# Fitting a nanobody to a mixed polar and aromatic surface

The target is a bacterial protein annotated as a large polyvalent protein associated domain-containing protein, possibly just one domain of it. Its site spans helix, strand and loop, mixing exposed aromatic rings with acidic and basic side chains. A binder must cover the rings without stranding charges away from water.

Target sequence: MSADGKKKYKIRHAAQQVAQRVKEDYPQVKTEIDFETIEAGEDAYVWITVDTPDLIDDVRAAACNYAGDFWEAEDIFIVPRMR

Starting nanobody: QVQLQESGGGLVQAGGSLRLSCAASGGTSGLSVMAWFRQAPGKAREFAAGIRLRDGSTDYEDSVKGRFTISRDNAKNTMYLQMNSLKPEDTAVYYCAAIYYDPPRFLYNEDAWAYWGKGTQVTVSS

Backbone model:
């Protein structure tokens, strides 16, 4: 597997982990992983739909903390997006 | 979990100055990056200025460069925004934001910031 293919696999795994950990804490949210609409220097979006407005700040904080682990450990830049 | 409290907002005439403060308390150990966002009526919160706490490096949104200065008092866990030459288009609620992670660049999307203050209103009259 090429070095580029190894990076893409790690990015997909990181995005899946961020989404899964958020859903474990907040089972009512919906997530979608997006590799297509990202900006330069970003690796993936995790779109998070929160039907309960009172939870949005808590969900954002959790998602940011989970994504931060991949920033520091792997140089993988997963960006949460709230909707 | 860190708590952020903004202060220093108010009403000011165009051309005037204000200094905003953001006091951080609670889980302040390990804070890595702080920023000011602002939200004009009917708009999303937009990045205005950021500071990396480890080395003091900063970044600014283009429309505030040269007019706004972000700074931090290391001993007091307080971040400041000195706003000079204020314009009516600077009218917004200004929010302090923070994260514990040190990403390779400043994050401009509001959803990438974990912790937020409640905001302070800045109104610039013509």
């Amino acid at each position: 597997m090429s070095a580029d293919g190894k990076k893409k696999y790690k990015i997909r795994h990181a995005a899946q982990q961020v989404a899964q950990r958020v859903k474990e804490d907040y089972p009512q949210v919906k997530t979608e992983i997006d590799f297509e609409t990202i900006e330069a220097g970003e690796d993936a979006y995790v779109w998070i739909t929160v039907d309960t407005p009172d939870l949005i700040d808590d969900v954002r904080a959790a998602a940011c903390n989970y994504a931060g682990d991949f920033w520091e450990a792997e140089d993988i830049f997963i960006v949460p997006r709230m909707r | 979990q860190v708590q952020l409290q903004e202060s220093g907002g108010g009403l000011v005439q165009a051309g005037g100055s204000l200094r905003l403060s953001c006091a951080a308390s609670g889980g302040t150990s390990g804070l890595s990056v702080m920023a000011w966002f602002r939200q004009a009526p009917g708009k999303a919160r937009e990045f205005a200025a950021g500071i990396r706490l480890r080395d003091g490096s900063t970044d600014y949104e283009d429309s505030v460069k040269g007019r706004f200065t972000i700074s931090r008092d290391n001993a007091k866990n307080t971040m400041y925004l000195q706003m000079n030459s204020l314009k009516p288009e600077d009218t917004a609620v200004y929010y302090c934001a923070a994260i514990y992670y040190d990403p390779p660049r400043f994050l401009y999307n509001e959803d990438a910031w974990a912790y937020w203050g409640k905001g302070t209103q800045v109104t610039v009259s013509s």

Every structure and outcome here is a computational prediction, not a measurement. Numbering runs sequentially along each chain, without an antibody scheme. The changes fall in the binder's CDR3 loop, and each step is compared with the current lead, initially the starting nanobody.

## Step 1: Leu107Ile

Q: The binder's Leu107 rests against the target's Trp71 and Phe77. What does its isomer do?

A: Predicted affinity holds level, and the lead stays. Ile107 touches only Trp71, but the binder's Pro104 picks up Phe77, perhaps compensating.

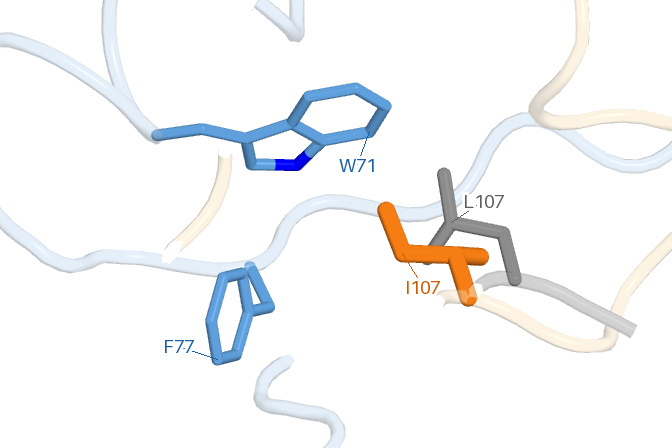
Leu107Ile beside the target's Trp71 and Phe77, with the old side chain gray, the new one orange and target residues blue. Dashes in these pictures mark polar contacts in a single prediction; the description keeps to bonds found in a majority of the models.

## Step 2: Asp111Tyr

Q: Asp111 forms salt bridges with the target's Arg60 and Arg81 and hydrogen-bonds to its Met82 backbone. How does a neutral ring compare?

A: It comes out ahead in the prediction and becomes the current lead. Tyr111 lies against Arg81 and hydrogen-bonds to it, probably at a lower cost in shed water than a carboxylate pays. The binder's Arg45 also no longer sits near the target's like-charged Arg60.

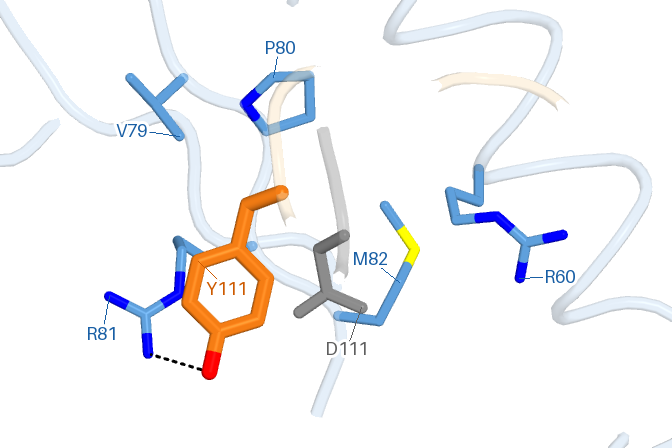
Asp111Tyr with the target's Arg60, Arg81 and Met82.

## Step 3: Asp102Val

Q: Asp102 only grazes the target's Glu72. What happens with a hydrophobic side chain?

A: The modelled interaction gets weaker, so Asp102 stays. Val102 finds no steady partner, and neighboring contacts reshuffle, with the binder's Tyr101 leaving the target's Gly68. The effect may run through loop shape.

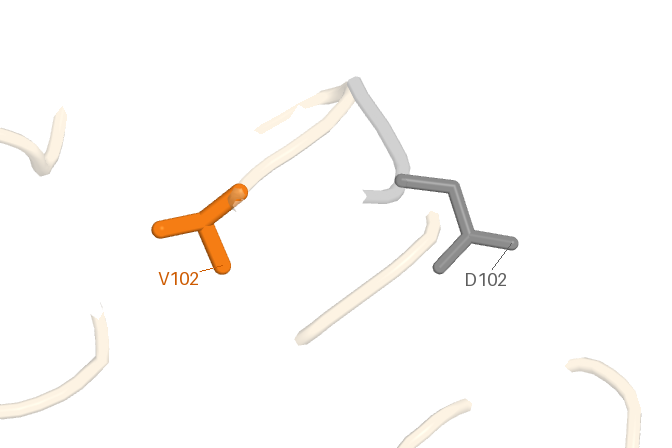
Asp102Val, with the old binder overlaid on the new pose.

## Step 4: Arg105Gly

Q: In the current lead, Arg105 makes a salt bridge with the target's Asp75. What follows from removing the side chain?

A: Predicted affinity rises, and Gly105 is carried forward. It makes no steady contact, so the contacts do not explain the gain. Glycine may let the loop turn more easily.

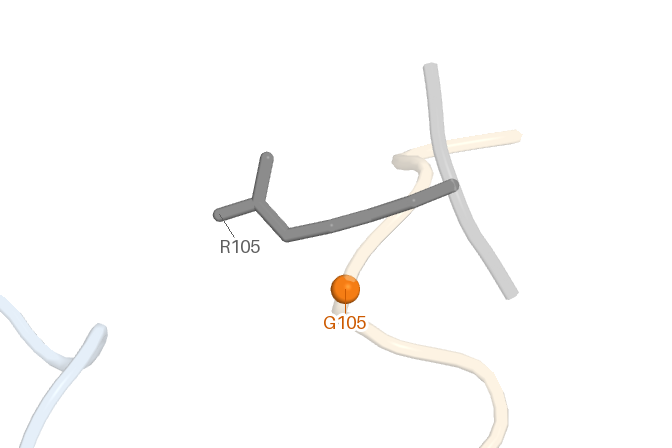
Arg105Gly, with the old binder overlaid on the new pose.

## Step 5: Ala114Gly

Q: Ala114 sits against Ala61 on the target's helix. Does one methyl group matter?

A: Losing it is predicted to be severely damaging, and the change is dropped. No reliable pose emerges. Alanine probably supplies both a close fit and backbone restraint.

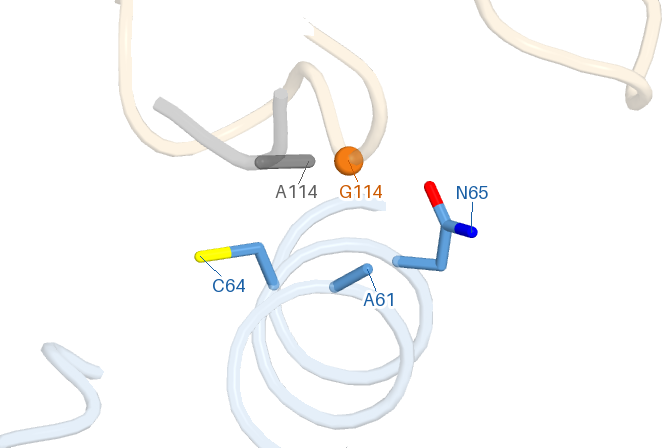
Ala114Gly with the target's Ala61, Cys64 and Asn65.

## Step 6: Phe106Tyr/Tyr115Trp

Q: Phe106 touches the target's Trp71 and Phe77, while Tyr115 touches its Ala61 and hydrogen-bonds to Asn65. How do different aromatics fare?

A: The pair comes out far behind in the prediction and is discarded. Tyr106 keeps both rings and adds a hydrogen bond to the target's Gly41 backbone. Trp115 keeps Ala61 but loses the Asn65 bond, a plausible cost, though neither change is tested alone.

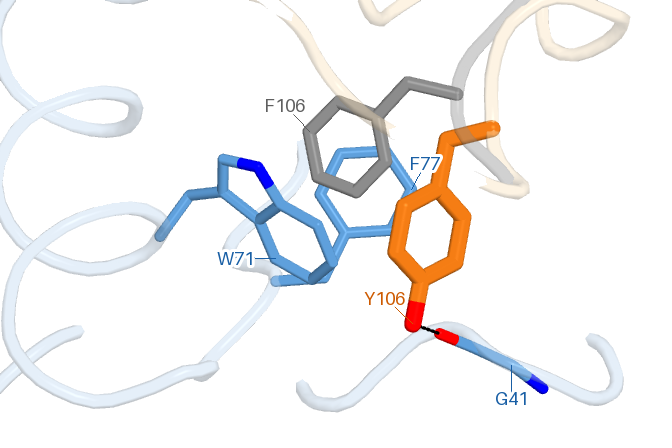
Phe106Tyr with the target's Gly41, Trp71 and Phe77.

## Step 7: Ala112Pro

Q: Ala112 nestles against the target's Phe77. What does proline do here?

A: Predicted affinity falls sharply, and Ala112 remains. The complex cannot be modelled with confidence. Proline's ring may crowd the spot or force an unsuitable backbone angle.

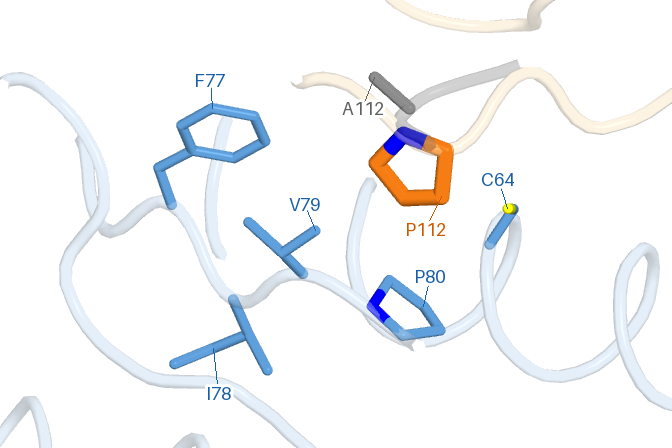
Ala112Pro overlaid on the earlier design's pose, with the target's Cys64, Phe77 and Val79.

## Step 8: Tyr101Leu

Q: Tyr101 lies along the target's helix at Asn65, Gly68 and Glu72. Can leucine stand in?

A: The modelled interaction gets much weaker, so the lead is unchanged. There is no dependable pose to inspect. Glycine leaves a flat patch on a helix, which likely suits a ring better than a branched chain.

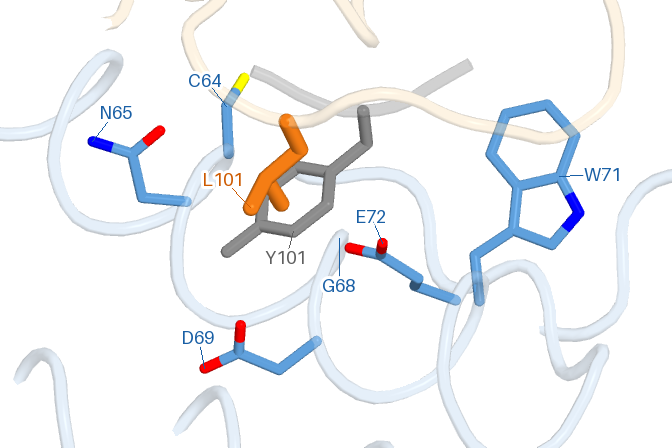
Tyr101Leu with the target's Asn65, Gly68 and Glu72.

## Step 9: Tyr100Arg/Phe106Gly

Q: Tyr100 brushes the target's Asn65, and Phe106 leans on its Trp71 and Phe77. What comes of replacing both rings?

A: The pair is predicted to be advantageous and becomes the current lead. Arg100 still only brushes Asn65, and Gly106 has no steady contact, but the binder's Pro103 now reaches Phe77. Removing bulk may let the loop settle closer, although neither change can be credited separately.

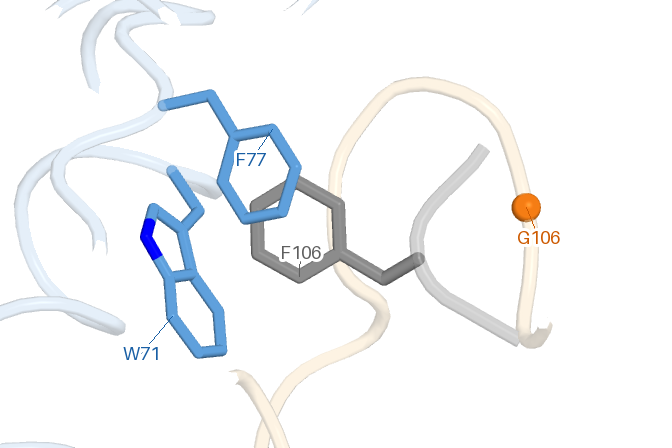
Phe106Gly with the target's Trp71 and Phe77.

## Step 10: Gly105Arg/Trp113Tyr

Q: Gly105 has no steady partner, and Trp113 skims the target's Arg60 and Cys64. What do arginine and a smaller ring bring?

A: Predicted affinity is essentially unchanged, and the lead stands. Arg105 pairs with the target's Asp75 and hydrogen-bonds to its Gly41 backbone, while Tyr113 skims the same residues as before. The added polar contacts yield no net gain in this combination.

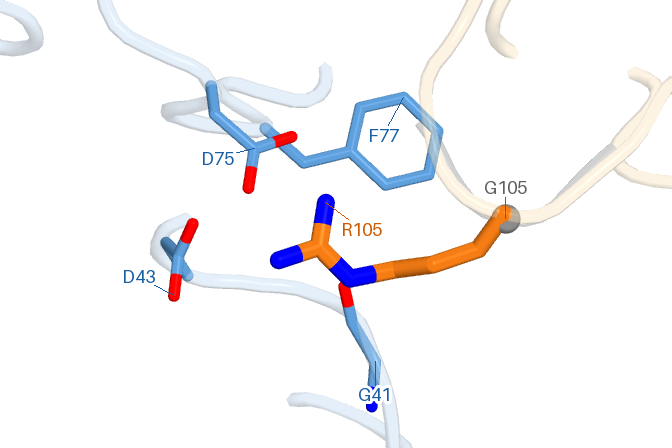
Gly105Arg with the target's Gly41, Asp43 and Asp75.

## Step 11: Ile99Arg/Gly105Arg

Q: Ile99 contacts the target's Trp71, whereas Gly105 holds nothing steadily. How do two arginines perform?

A: They come out behind in the prediction and are not kept. Arg99 still touches Trp71, and Arg105 forms salt bridges with the target's Asp43 and Asp75. However, the binder's Pro103 loses Phe77 and Pro104 loses both rings, which may outweigh the ion pairs.

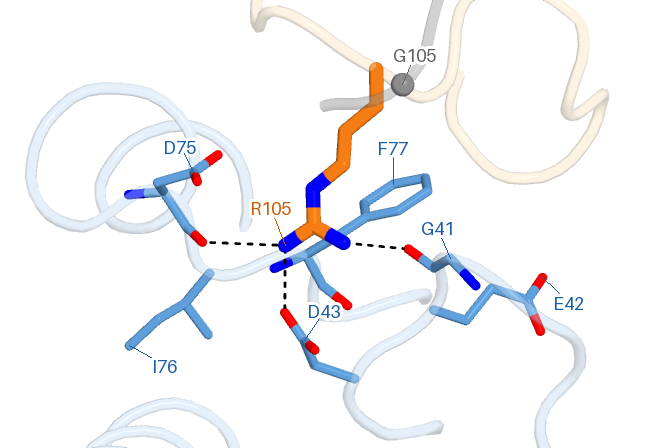
Gly105Arg with the target's Asp43, Asp75 and Phe77.

## Step 12: Gly105Arg

Q: Gly105 makes no lasting contact with the target. What does arginine do on its own?

A: Predicted affinity falls, so glycine stays. Arg105 merely grazes the target's Phe77 and forms no salt bridge. This agrees with step 4 and suggests that its ion pairs depend on the surrounding loop.

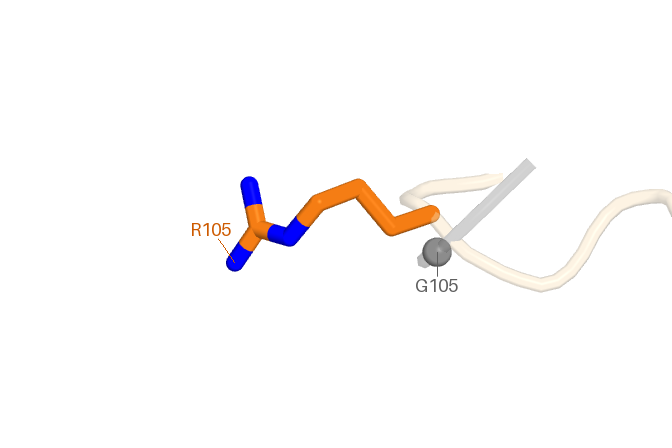
Gly105Arg, with no target residue near enough to draw.

## Step 13: Gly105Arg/Leu107Gly

Q: Neither Gly105 nor Leu107 steadily touches the target in the current lead. What if the bulk moves from 107 to 105?

A: The pair is predicted to be tolerated, without displacing the lead. Arg105 bridges to the target's Asp43 and Asp75 and touches Trp71, while the binder's Pro103 loses Trp71. Gly107 makes no steady contact, but its flexibility may offset the cost of arginine alone.

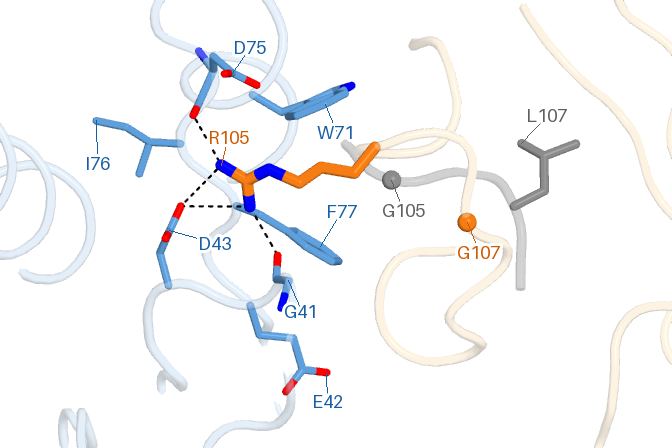
Gly105Arg/Leu107Gly with the target's Asp43, Trp71 and Asp75.

## Step 14: Asn109Arg

Q: Asn109 hydrogen-bonds to the target's Glu42 and touches its Phe77. How does a positive charge fare beside that acid?

A: The modelled interaction gets far weaker, and Asn109 is retained. Arg109 does form a salt bridge with Glu42 and bonds to the target's Ala40 backbone, but the binder's Ala114 loses the target's Ala61. The longer side chain may lever the loop away from the helix.

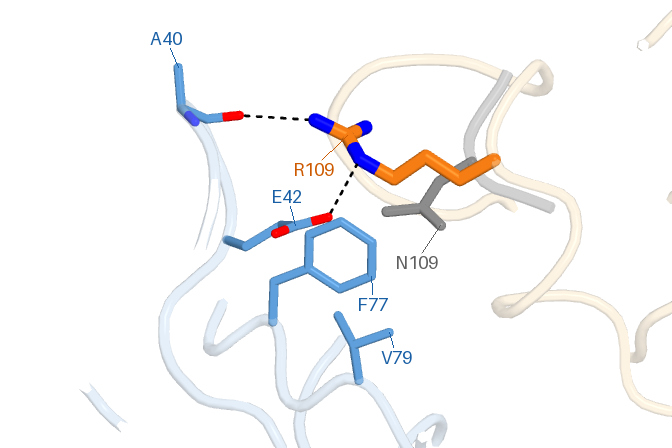
Asn109Arg with the target's Ala40, Glu42 and Phe77.

## Step 15: Tyr111Arg

Q: Tyr111 lies against the target's Arg81 and hydrogen-bonds to it. What does arginine do in its place?

A: Predicted affinity drops steeply, so Tyr111 stays. Arg111 pairs with the target's Glu39 and Glu42 but sits near the like-charged Arg81, and the binder's framework Trp116 loses the target's Arg60. Together with step 2, this suggests a neutral ring suits the spot better than either charge.

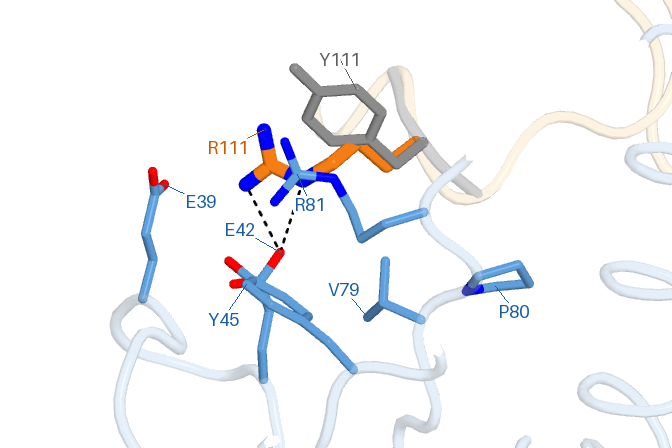
Tyr111Arg with the target's Glu39, Glu42 and Arg81.

## Step 16: Pro104Glu

Q: Pro104 sits against the target's Trp71 and Phe77. What is the effect of an acid?

A: It is predicted to be highly damaging and is set aside. No trustworthy pose results. Glutamate gives up proline's rigidity and would bring negative charge near the target's Asp75, and either could contribute.

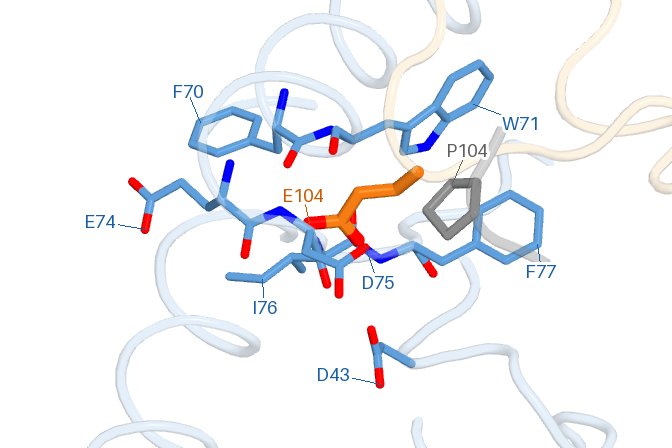
Pro104Glu overlaid on the earlier design's pose, with the target's Trp71, Asp75 and Phe77.

## Step 17: Pro104Leu

Q: With Pro104 on the target's Trp71 and Phe77, how does another hydrophobic residue compare?

A: Leucine comes out far behind in the prediction, again without a reliable pose, and proline stays. Since both a charged and a nonpolar replacement fare badly, proline's compact ring and fixed backbone probably matter more than hydrophobicity alone.

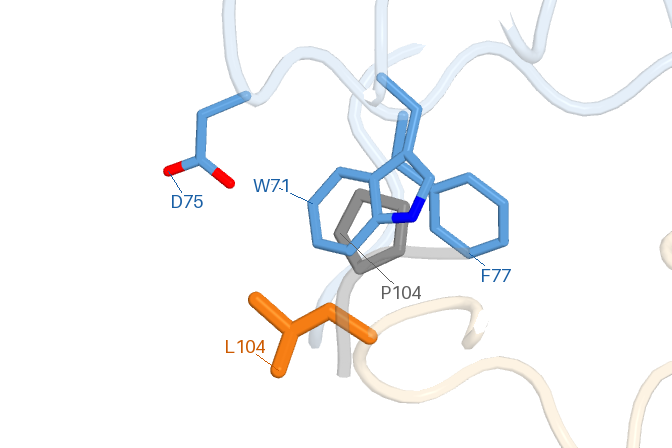
Pro104Leu with the target's Trp71, Asp75 and Phe77.

## What this target wants from a binder

The best design is the lead from step 9, carrying Tyr100Arg/Arg105Gly/Phe106Gly/Asp111Tyr. It comes out far ahead of the starting nanobody in the prediction, with a confidently modelled interface.

Final nanobody: QVQLQESGGGLVQAGGSLRLSCAASGGTSGLSVMAWFRQAPGKAREFAAGIRLRDGSTDYEDSVKGRFTISRDNAKNTMYLQMNSLKPEDTAVYYCAAIRYDPPGGLYNEYAWAYWGKGTQVTVSS

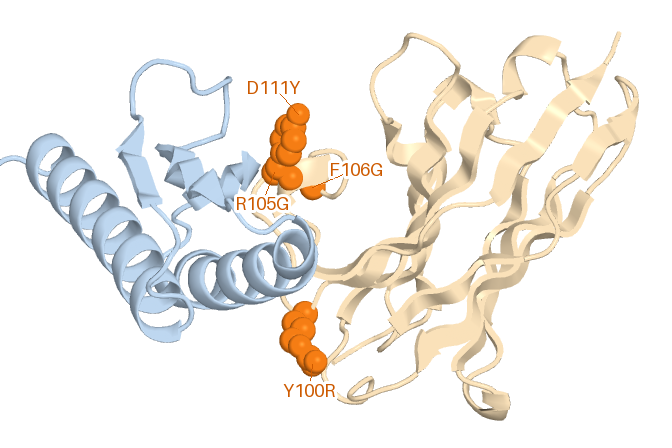
The final complex, with the target pale blue, the binder pale orange and side chains that differ from the start as orange spheres.

The predictions favor covering the target's Trp71 and Phe77 with compact nonpolar residues: the binder's Pro103, Pro104 and Ala112 touch both, and Ile99 adds to Trp71. Along the target's helix, they favor the binder's Tyr101 over Gly68 with a hydrogen bond to Asp69, a small Ala114 against Ala61 and Cys64, and Tyr115 bonded to Asn65. Neutral hydrogen-bonding side chains suit the charged edges, with the binder's Asn109 meeting the target's Glu42 and Tyr111 meeting Arg81.

The predictions also favor glycine at binder position 105 and, alongside Arg100, at 106. They argue against replacing Tyr101, Pro104 or Ala114 with the residues tried, and against valine at 102 or proline at 112. Above all, they discourage chasing salt bridges: arginines at 105, 109 and 111 can reach the target's acids, yet none of those additions raises predicted affinity.